Side-chain substitutions in a nanobody against a MoaD/ThiS family protein

The target was a MoaD/ThiS family protein from Thermoprotei: MNNFIKIKVRYLGSLSIEITSEEEYTFDQEISLRDLLKKLLERHEKLERVISSKGDLKPGYMMFINEIDYQLIGLDYVFKESSEIVIMPISHGGDI

The binder was a nanobody (VHH) with this starting sequence: EVQLVESGGGLVQAGGSLRLSCVASGIILERKAMAWYRQPPGNERDWVATIFGRSTMYADSVKGRFTVSRDNAKNTLYLQMNSLEPEDTATYYCWDFELEIWGQGTLVTVSS

This is the structural model for those sequences.
């Protein structure tokens, strides 16, 4: 009954101002990283610069899952426990 | 007041090595998302490396030559630069992603 997964999403750098500094999602069923990214985009239109409609991270940004580079984990990773995701830009001063 | 102070720059021959330091005061660096950037003369700042927790990422131009690390006891971020090339000549800055602050920078000049 109490098997909920909480995912904290932190936005660093310029994203903390453009979007928010952090937010939380609670799921009562498994969710993939790809599907989580799609939900972030649904909640925040401004994330279209960051997240593709197919649930992938666009160039110029970094993402870490529990402090691990998402590229080592993969977008089809299914969250099994409450986790923290951090998204931040690479480019200084935003996009050119 | 929060400050980041870079040091360790200087003049070095191509093929040489330097270790840059970024000492933080007013904040604790442990597990924070930090980066090194560099600004070549007359150019924009370029990303070099990022450290977050135990994860590191590098720009393609420095992979295999540069290593970012952190000493939590000294509250210091490091950039070990090996096999330096003239193209590495720049002012190097450390950066805190959360607070969005820069250090003053340290100049690295690599001569042929």
């Amino acid at each position: 009954m109490n098997n909920f997964i909480k995912i904290k999403v932190r936005y660093l750098g310029s994203l903390s101002i453009e979007i928010t500094s952090e937010e939380e999602y609670t799921f009562d069923q498994e969710i993939s990283l790809r599907d989580l990214l799609k939900k972030l985009l649904e909640r925040h239109e401004k994330l279209e610069r960051v997240i593709s409609s197919k649930g992938d991270l666009k160039p110029g940004y970094m993402m870490f899952i529990n402090e691990i580079d998402y590229q080592l984990i993969g977008l089809d990773y299914v969250f099994k426990e409450s986790s923290e995701i951090v998204i931040m830009p690479i480019s200084h001063g935003g996009d050119i | 007041e929060v400050q980041l102070v870079e040091s360790g720059g200087g003049l070095v021959q191509a093929g040489g090595s330097l270790r840059l330091s970024c000492v933080a005061s007013g904040i604790i660096l442990e597990r924070k998302a930090m980066a090194w950037y560099r600004q070549p003369p007359g150019n924009e700042r370029d990303w070099v490396a990022t450290i977050f927790g135990r994860s590191t990422m590098y720009a393609d131009s420095v992979k295999g030559r540069f290593t970012v690390s952190r000493d939590n006891a000294k509250n210091t971020l490091y950039l070990q630069m090996n096999s330096l090339e003239p193209e590495d000549t720049a002012t190097y800055y450390c950066w805190d992603f959360e607070l969005e602050i820069w250090g003053q920078g340290t100049l690295v000049t690599v001569s042929s």

The site centered on the target's strand residues Met62, Phe64, Val86 and Met88, with Leu12 and Ile90 in adjoining loops and charged Arg10, Glu67 and Asp69 nearby. The binder's CDR2 covered target Met62, Phe64 and Val86, its CDR3 lay by Leu12, Gly13 and Met88, its CDR1 reached Glu67 and Met88, and its framework met Ile90 and His92. Numbering runs sequentially along each chain and follows no antibody scheme.

All structures and binding outcomes here came from computation, and none was measured in an experiment. Each step altered the best design so far, called the reference, which at first was the starting nanobody.

Step 1 was p.Phe52Trp, and predicted binding became much weaker. In the binder's CDR2, Phe52 had rested against target Phe64, Glu67 and Val86. With tryptophan, the nanobody could not be placed reliably on the target, perhaps because the larger ring did not fit there.

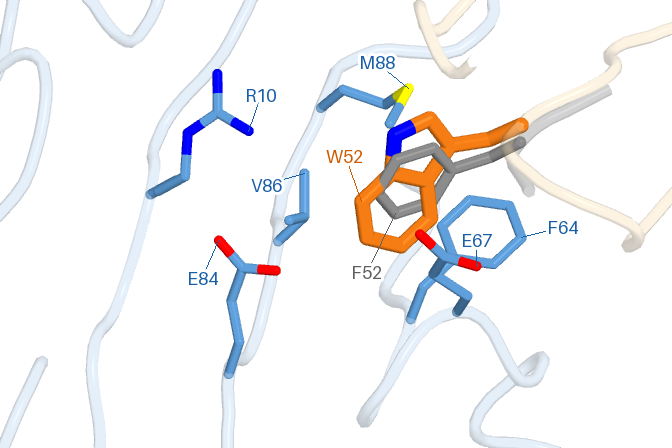
The p.Phe52Trp substitution near target Phe64, Glu67 and Val86, with the old side chain gray, the new one orange and target residues blue. In every panel, a dashed line is a polar contact in that particular model; some don't hold up in repeat predictions, and the text doesn't count them.

With p.Ser55Asp in step 2, computed binding went down sharply. This CDR2 serine had touched target Phe64 and hydrogen-bonded to the backbone of Glu67, whereas the variant had no dependable bound structure. A carboxylate near the target's acidic Glu67 and Asp69 may have been repelled.

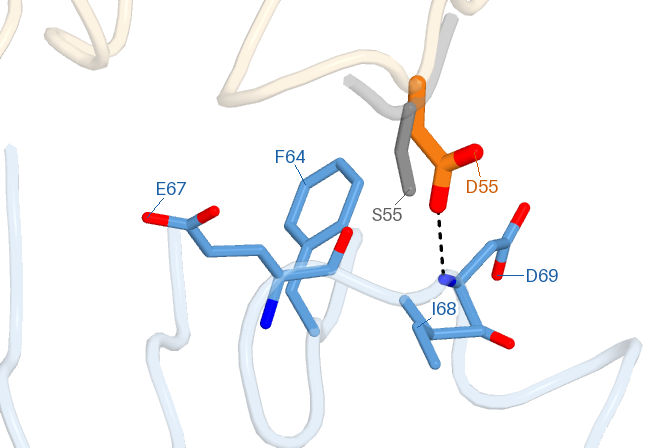
The p.Ser55Asp substitution beside target Phe64, Glu67, Ile68 and Asp69.

Step 3 paired p.Thr50Val/p.Met57Ile, and predicted binding was much stronger. Within CDR2, Val50 kept threonine's contact with target Met62, while Ile57 held on to target Met62 and Phe64 and also reached Asp69. Binder Trp47 now touched target Met62, binder Phe97 traded Met62 for Ile90, and binder Tyr37 lost its hydrogen bond to the Ile90 backbone. Compact, branched, nonpolar side chains plausibly suited this hydrophobic patch, though neither substitution was tested alone. The variant became the reference.

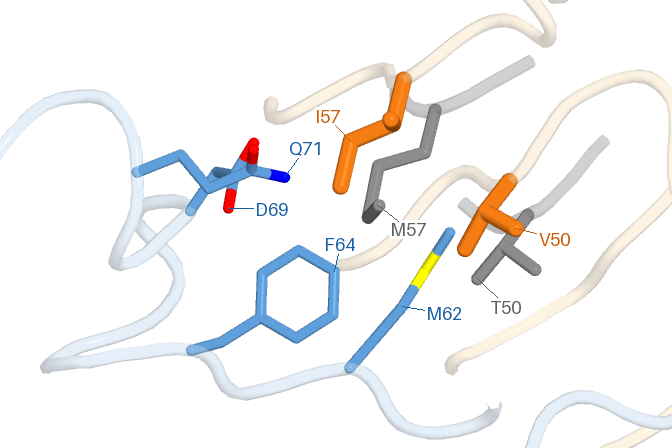
The p.Thr50Val/p.Met57Ile pair with target Met62, Phe64 and Asp69.

In step 4, p.Lys32Asn/p.Val50Thr/p.Phe52Tyr lowered computed binding. Binder position 32, in CDR1, made no lasting contact either way, and Thr50 still touched target Met62. Tyr52 kept phenylalanine's partners and added a hydrogen bond to target Glu84, but CDR3 lost its hydrogen bonds to the target backbone at Gly13 and Ser14. A new polar contact was therefore no guarantee of a better design.

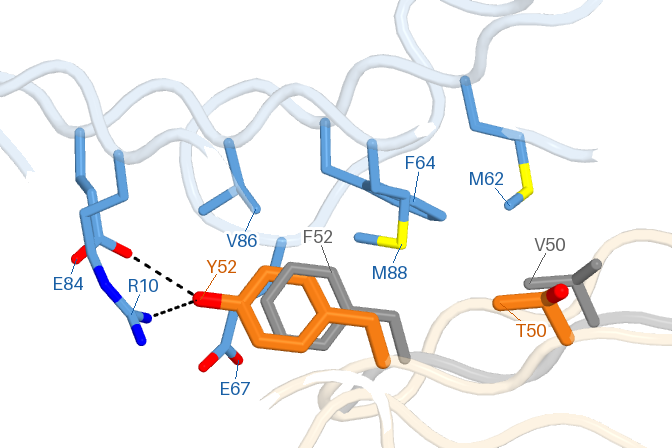
A view of p.Val50Thr/p.Phe52Tyr with target Met62, Phe64, Glu67 and Glu84.

Step 5 introduced p.Arg31Tyr/p.Ile57Tyr/p.Phe97Ser, for which predicted binding was far weaker. In the reference, binder Arg31 had formed a salt bridge with target Glu67, Ile57 had covered target Met62 and Phe64, and Phe97 in CDR3 had lain on target Met88 and Ile90. No trustworthy complex emerged. Losing the Phe97 ring was a plausible cause, but the other substitutions could have contributed.

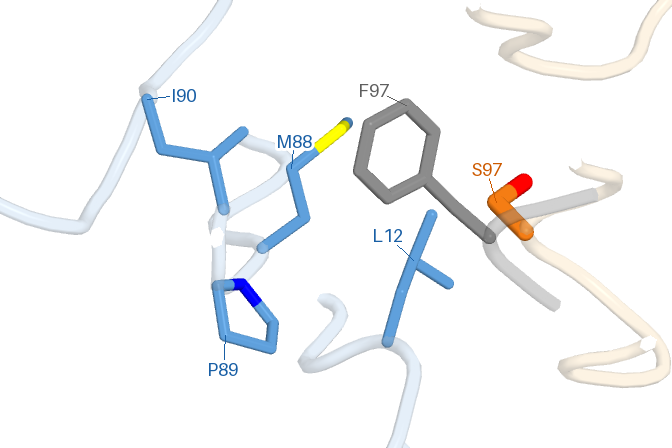
The p.Phe97Ser substitution, laid onto the earlier design's pose, near target Leu12, Met88 and Ile90.

After p.Ile28Thr/p.Glu98Asn/p.Leu99Asp in step 6, computed binding went up. Binder Glu98 had formed a salt bridge with target Arg10 and leaned on Leu12, whereas Asn98 only grazed them. Binder positions 28 and 99 became more polar, with no persistent target contact before or after. CDR3 lost its hydrogen bonds to target Gly13 and Ser14, but binder Tyr37 regained its bond to the target's Ile90 backbone and, along with Trp95, met target Ile96. These contacts did not clearly explain the gain or assign it to one substitution. All three were carried into the new reference.

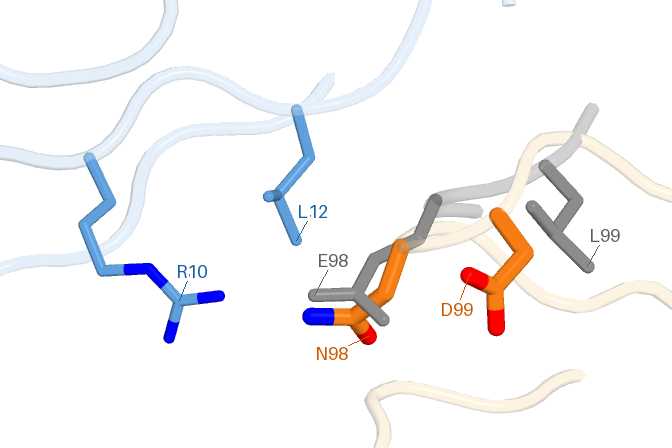
The p.Glu98Asn/p.Leu99Asp pair with target Arg10 and Leu12.

Step 7, p.Phe97Arg, sent computed binding steeply down. The binder's ring had sat among target Leu12, Met88 and Ile90, and the arginine variant found no convincing placement. This lone substitution suggested that the nonpolar cluster was a poor home for a charged side chain.

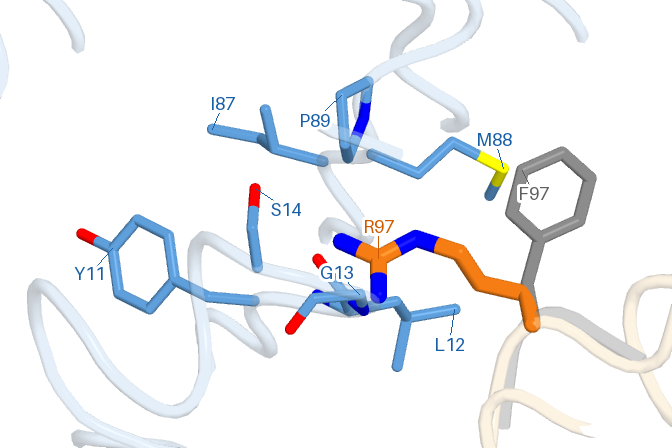
The p.Phe97Arg substitution, overlaid on the earlier design's pose, by target Leu12, Gly13 and Met88.

For p.Arg31Lys/p.Ser55Trp, in step 8, predicted binding was much weaker. Binder Arg31 by now only brushed target Glu67, and lysine made no stable contact. Trp55 lay against target Phe64 and Leu72 but lacked serine's hydrogen bond to the Glu67 backbone. The extra nonpolar surface apparently did not repay what was lost.

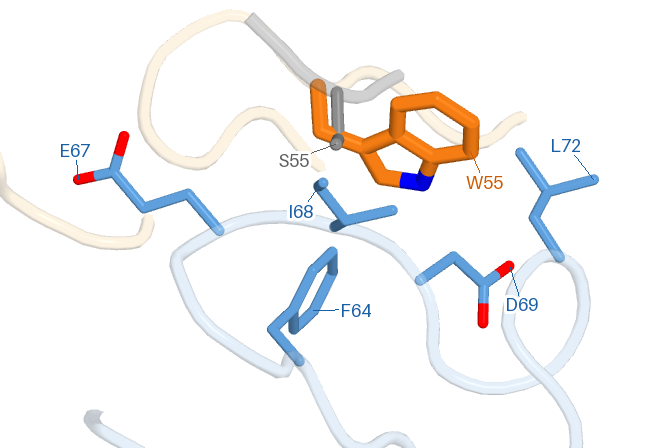
A view of p.Ser55Trp with target Phe64, Glu67 and Leu72.

Step 9 made the single substitution p.Val50Trp, and computed binding fell a long way. The binder's valine had nestled against target Met62, while the tryptophan variant gave no reliable complex. There was probably too little room here for an indole ring.

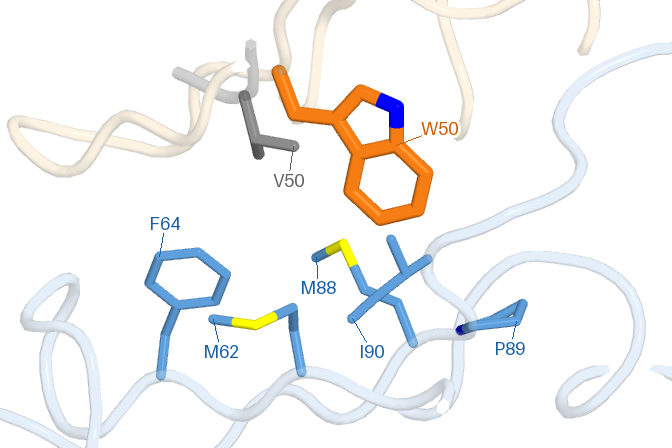
The p.Val50Trp substitution among target Met62, Phe64, Met88 and Ile90.

In step 10, p.Arg31Lys/p.Ser55Gly/p.Glu100Tyr weakened predicted binding. Binder Lys31 again had no steady partner. Gly55 made a backbone hydrogen bond with target Glu67 but had no side chain to set against Phe64. In CDR3, Tyr100 touched target Gly13 and Ser14 and gave up glutamate's hydrogen bond to Ser16. Either loss may have mattered, even though binder Val50 reached target Phe64 and Phe97 recovered its bond to target Gly13.

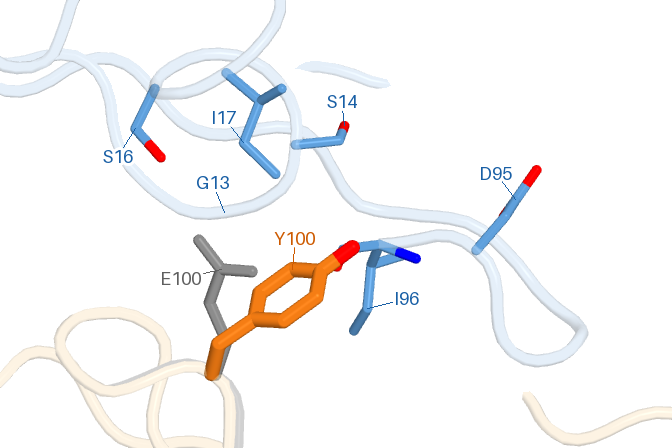
The p.Glu100Tyr substitution beside target Gly13, Ser14, Ser16 and Ile17.

Step 11 combined p.Arg31Glu/p.Phe97Thr/p.Asn98Pro, and computed binding went down heavily. The bound arrangement was too uncertain for new contacts to be read. Each substitution carried a possible cost: Glu31 put an acid near target Glu67, Thr97 removed the ring that had met target Leu12, Met88 and Ile90, and Pro98 restricted the CDR3 backbone.

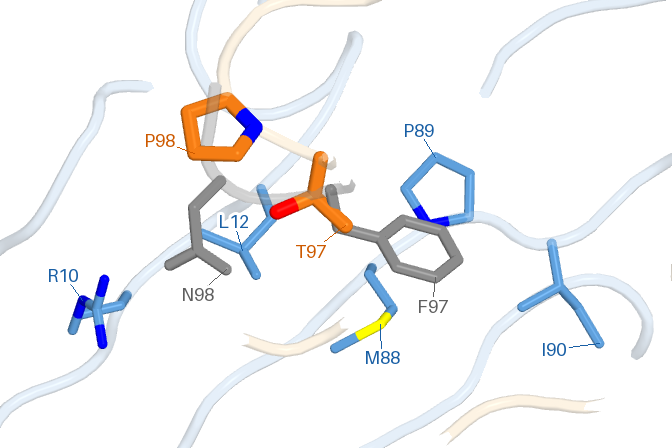
The p.Phe97Thr/p.Asn98Pro pair, laid onto the earlier design's pose, with target Arg10, Leu12, Met88 and Ile90.

With p.Val50Thr/p.Ile57Val in step 12, predicted binding was weaker. Binder Thr50 still met target Met62, but the shorter Val57 no longer did, keeping only target Phe64 and Asp69. Binder Phe97 picked up Met62, and binder Tyr37 lost target Ile96. Thinner, more polar coverage of the hydrophobic patch was a reasonable explanation.

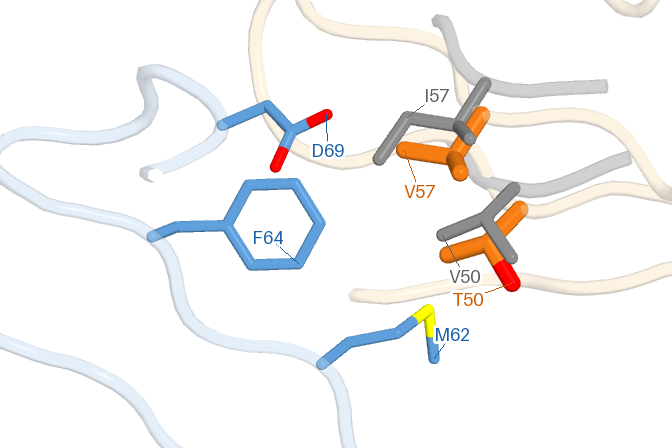
A view of p.Val50Thr/p.Ile57Val with target Met62, Phe64 and Asp69.

Step 13, p.Val50Thr/p.Ile57Met, restored the starting CDR2 and made predicted binding much weaker. Binder Thr50 stayed on target Met62, and Met57 touched target Met62 and Phe64 but not Asp69. Binder Tyr37 and Trp95 both lost target Ile96. This variant differed from the previous one only at position 57, so alongside Thr50, valine fared better there than methionine, possibly because a branched side chain has less flexibility to lose.

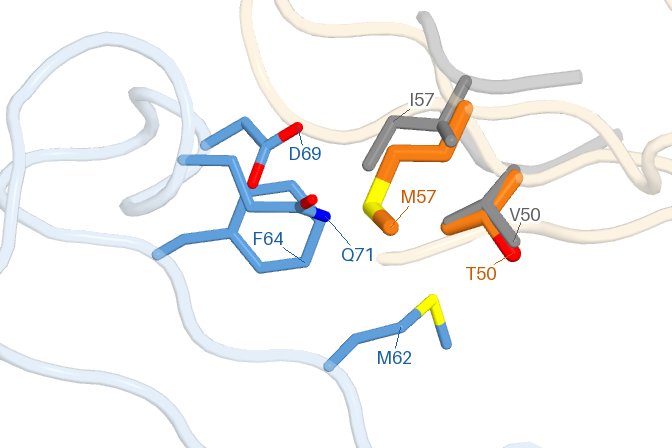
The p.Val50Thr/p.Ile57Met pair near target Met62, Phe64, Asp69 and Gln71.

In step 14, p.Phe52Lys/p.Trp95Met brought a large drop in computed binding. The binder lost the ring that had rested on target Phe64, Glu67 and Val86, as well as the CDR3 indole that had met target Ile96. The variant could not be positioned with confidence, and the effects of the two substitutions could not be separated.

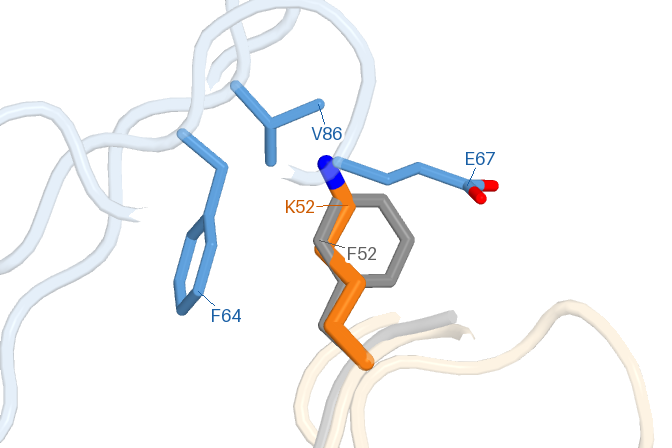
The p.Phe52Lys substitution, overlaid on the earlier design's pose, with target Phe64, Glu67 and Val86.

Step 15 reversed a CDR3 charge with p.Glu100Lys, and computed binding went up. Like glutamate, lysine touched target Gly13 and hydrogen-bonded to Ser16, but it also reached Ile17 in the same helix. Binder Phe97 regained its backbone hydrogen bond with target Gly13, and Asn98 settled against target Leu12. Lysine's longer hydrocarbon stem may have helped seat the loop, although the charge could also have mattered. This variant became the reference.

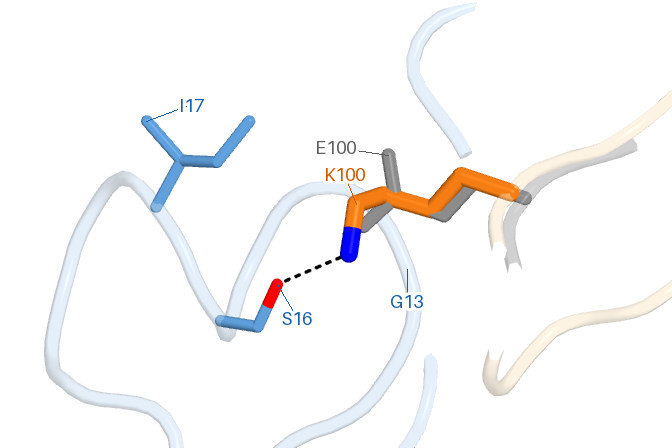
The p.Glu100Lys substitution beside target Gly13, Ser16 and Ile17.

For step 16, p.Phe52Pro/p.Ser55Ala, predicted binding was far weaker. Binder Pro52 kept target Phe64 but lost Glu67 and Val86, while Ala55 merely brushed Glu67, without serine's hydrogen bond or its contact with Phe64. Binder Ala33 also left target Met88, and Ile57 left target Met62 and Asp69, suggesting a disturbance that spread beyond the substituted positions.

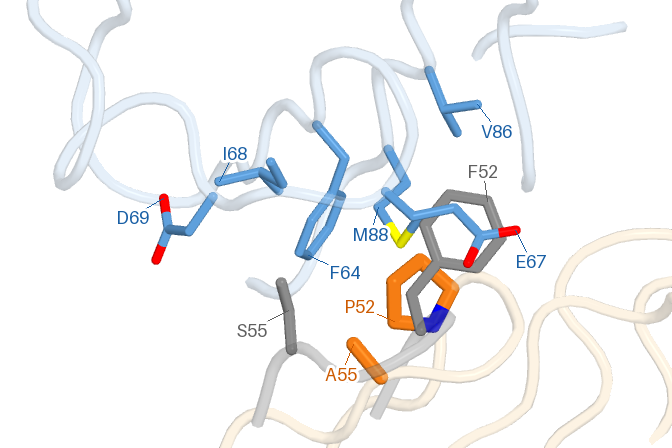
A view of p.Phe52Pro/p.Ser55Ala with target Phe64, Glu67 and Val86.

Step 17 applied p.Phe97Leu/p.Asn98Tyr to CDR3, and computed binding went down markedly. Leu97 retained target Leu12 and Met88 and the backbone bond with Gly13, but fell short of Ile90. Tyr98 kept target Leu12 and added Arg10. Hydrophobicity without the ring's reach may have been insufficient at position 97, though the bulky tyrosine could equally have been responsible.

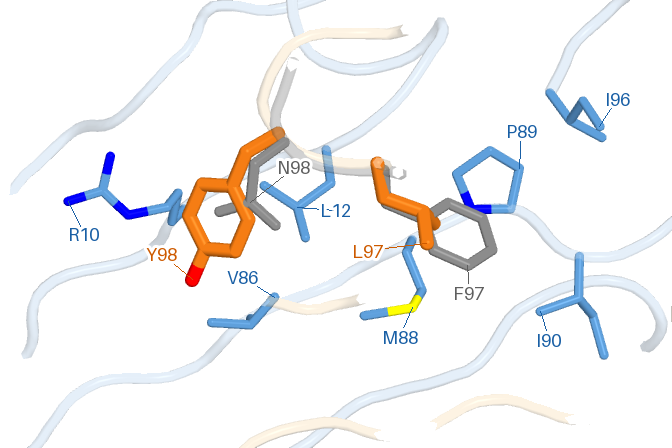
The p.Phe97Leu/p.Asn98Tyr pair with target Arg10, Leu12, Met88 and Ile90.

With p.Phe52Tyr/p.Ser55Val/p.Asn98Ala in step 18, predicted binding came out weaker. Binder Tyr52 preserved the contacts with target Phe64, Glu67 and Val86. Val55 touched target Phe64 without bonding to the Glu67 backbone, and Ala98 scarcely reached target Leu12. The visible losses lay at binder positions 55 and 98, but that did not prove the tyrosine harmless.

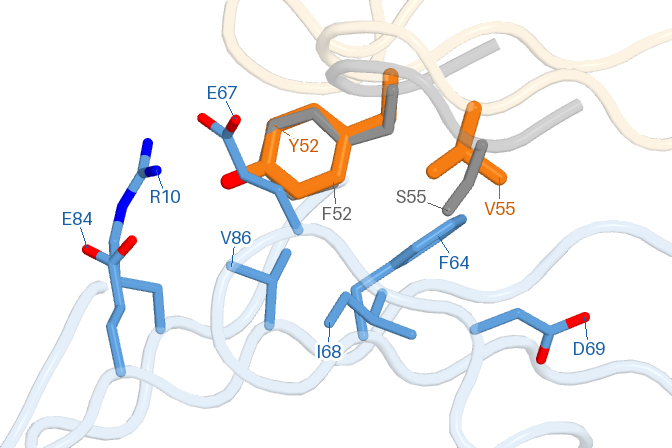
The p.Phe52Tyr/p.Ser55Val pair near target Phe64, Glu67, Glu84 and Val86.

Step 19 was p.Phe52Leu, and computed binding fell sharply. No credible bound arrangement replaced the one in which the binder's ring met target Phe64, Glu67 and Val86. Since leucine and tryptophan each failed alone, the position appeared to depend on ring size and shape as well as hydrophobicity.

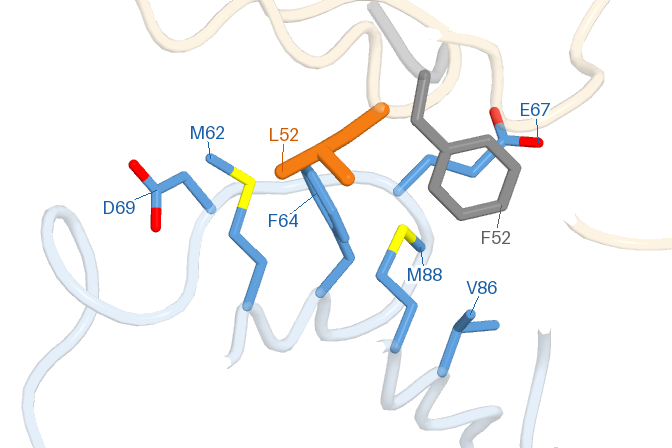
The p.Phe52Leu substitution, laid onto the earlier design's pose, by target Phe64, Glu67 and Val86.

The best design overall came from step 15 and carried p.Ile28Thr/p.Thr50Val/p.Met57Ile/p.Glu98Asn/p.Leu99Asp/p.Glu100Lys. Its predicted binding was much stronger than that of the starting nanobody, and its interface was modelled with confidence.

Its sequence was: EVQLVESGGGLVQAGGSLRLSCVASGITLERKAMAWYRQPPGNERDWVAVIFGRSTIYADSVKGRFTVSRDNAKNTLYLQMNSLEPEDTATYYCWDFNDKIWGQGTLVTVSS

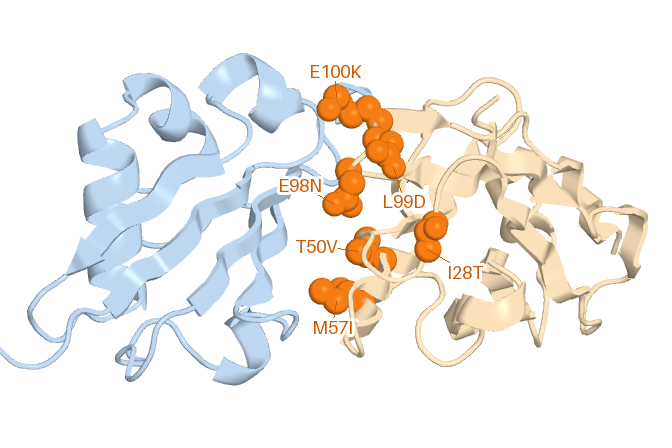
The whole final complex, with the target pale blue, the binder pale orange and the side chains that differ from the start as orange spheres.

Against this target, the predictions favored a closely fitted nonpolar surface over Met62, Phe64, Val86, Met88 and Ile90. The binder supplied it chiefly through phenylalanine at 52 and 97 and the branched pair Val50 and Ile57, supported by Ala33 and Trp47, while its Tyr37, Trp95 and Trp102 gathered around target Ile96. At the edges, the predictions preferred a small serine at binder position 55, which both touched target Phe64 and bonded to the Glu67 backbone, and lysine at 100, which reached target Ser16 and Ile17. The starting salt bridges to target Arg10 and Glu67 were absent from the best design and appeared dispensable.

The clearest things to avoid in the binder, each predicted from a lone substitution, were tryptophan at 50, tryptophan or leucine at 52, aspartate at 55 and arginine at 97. Every other replacement of Phe52, Ser55 or Phe97 also came with weaker predicted binding, as did every return to Thr50, though always in combination with other substitutions.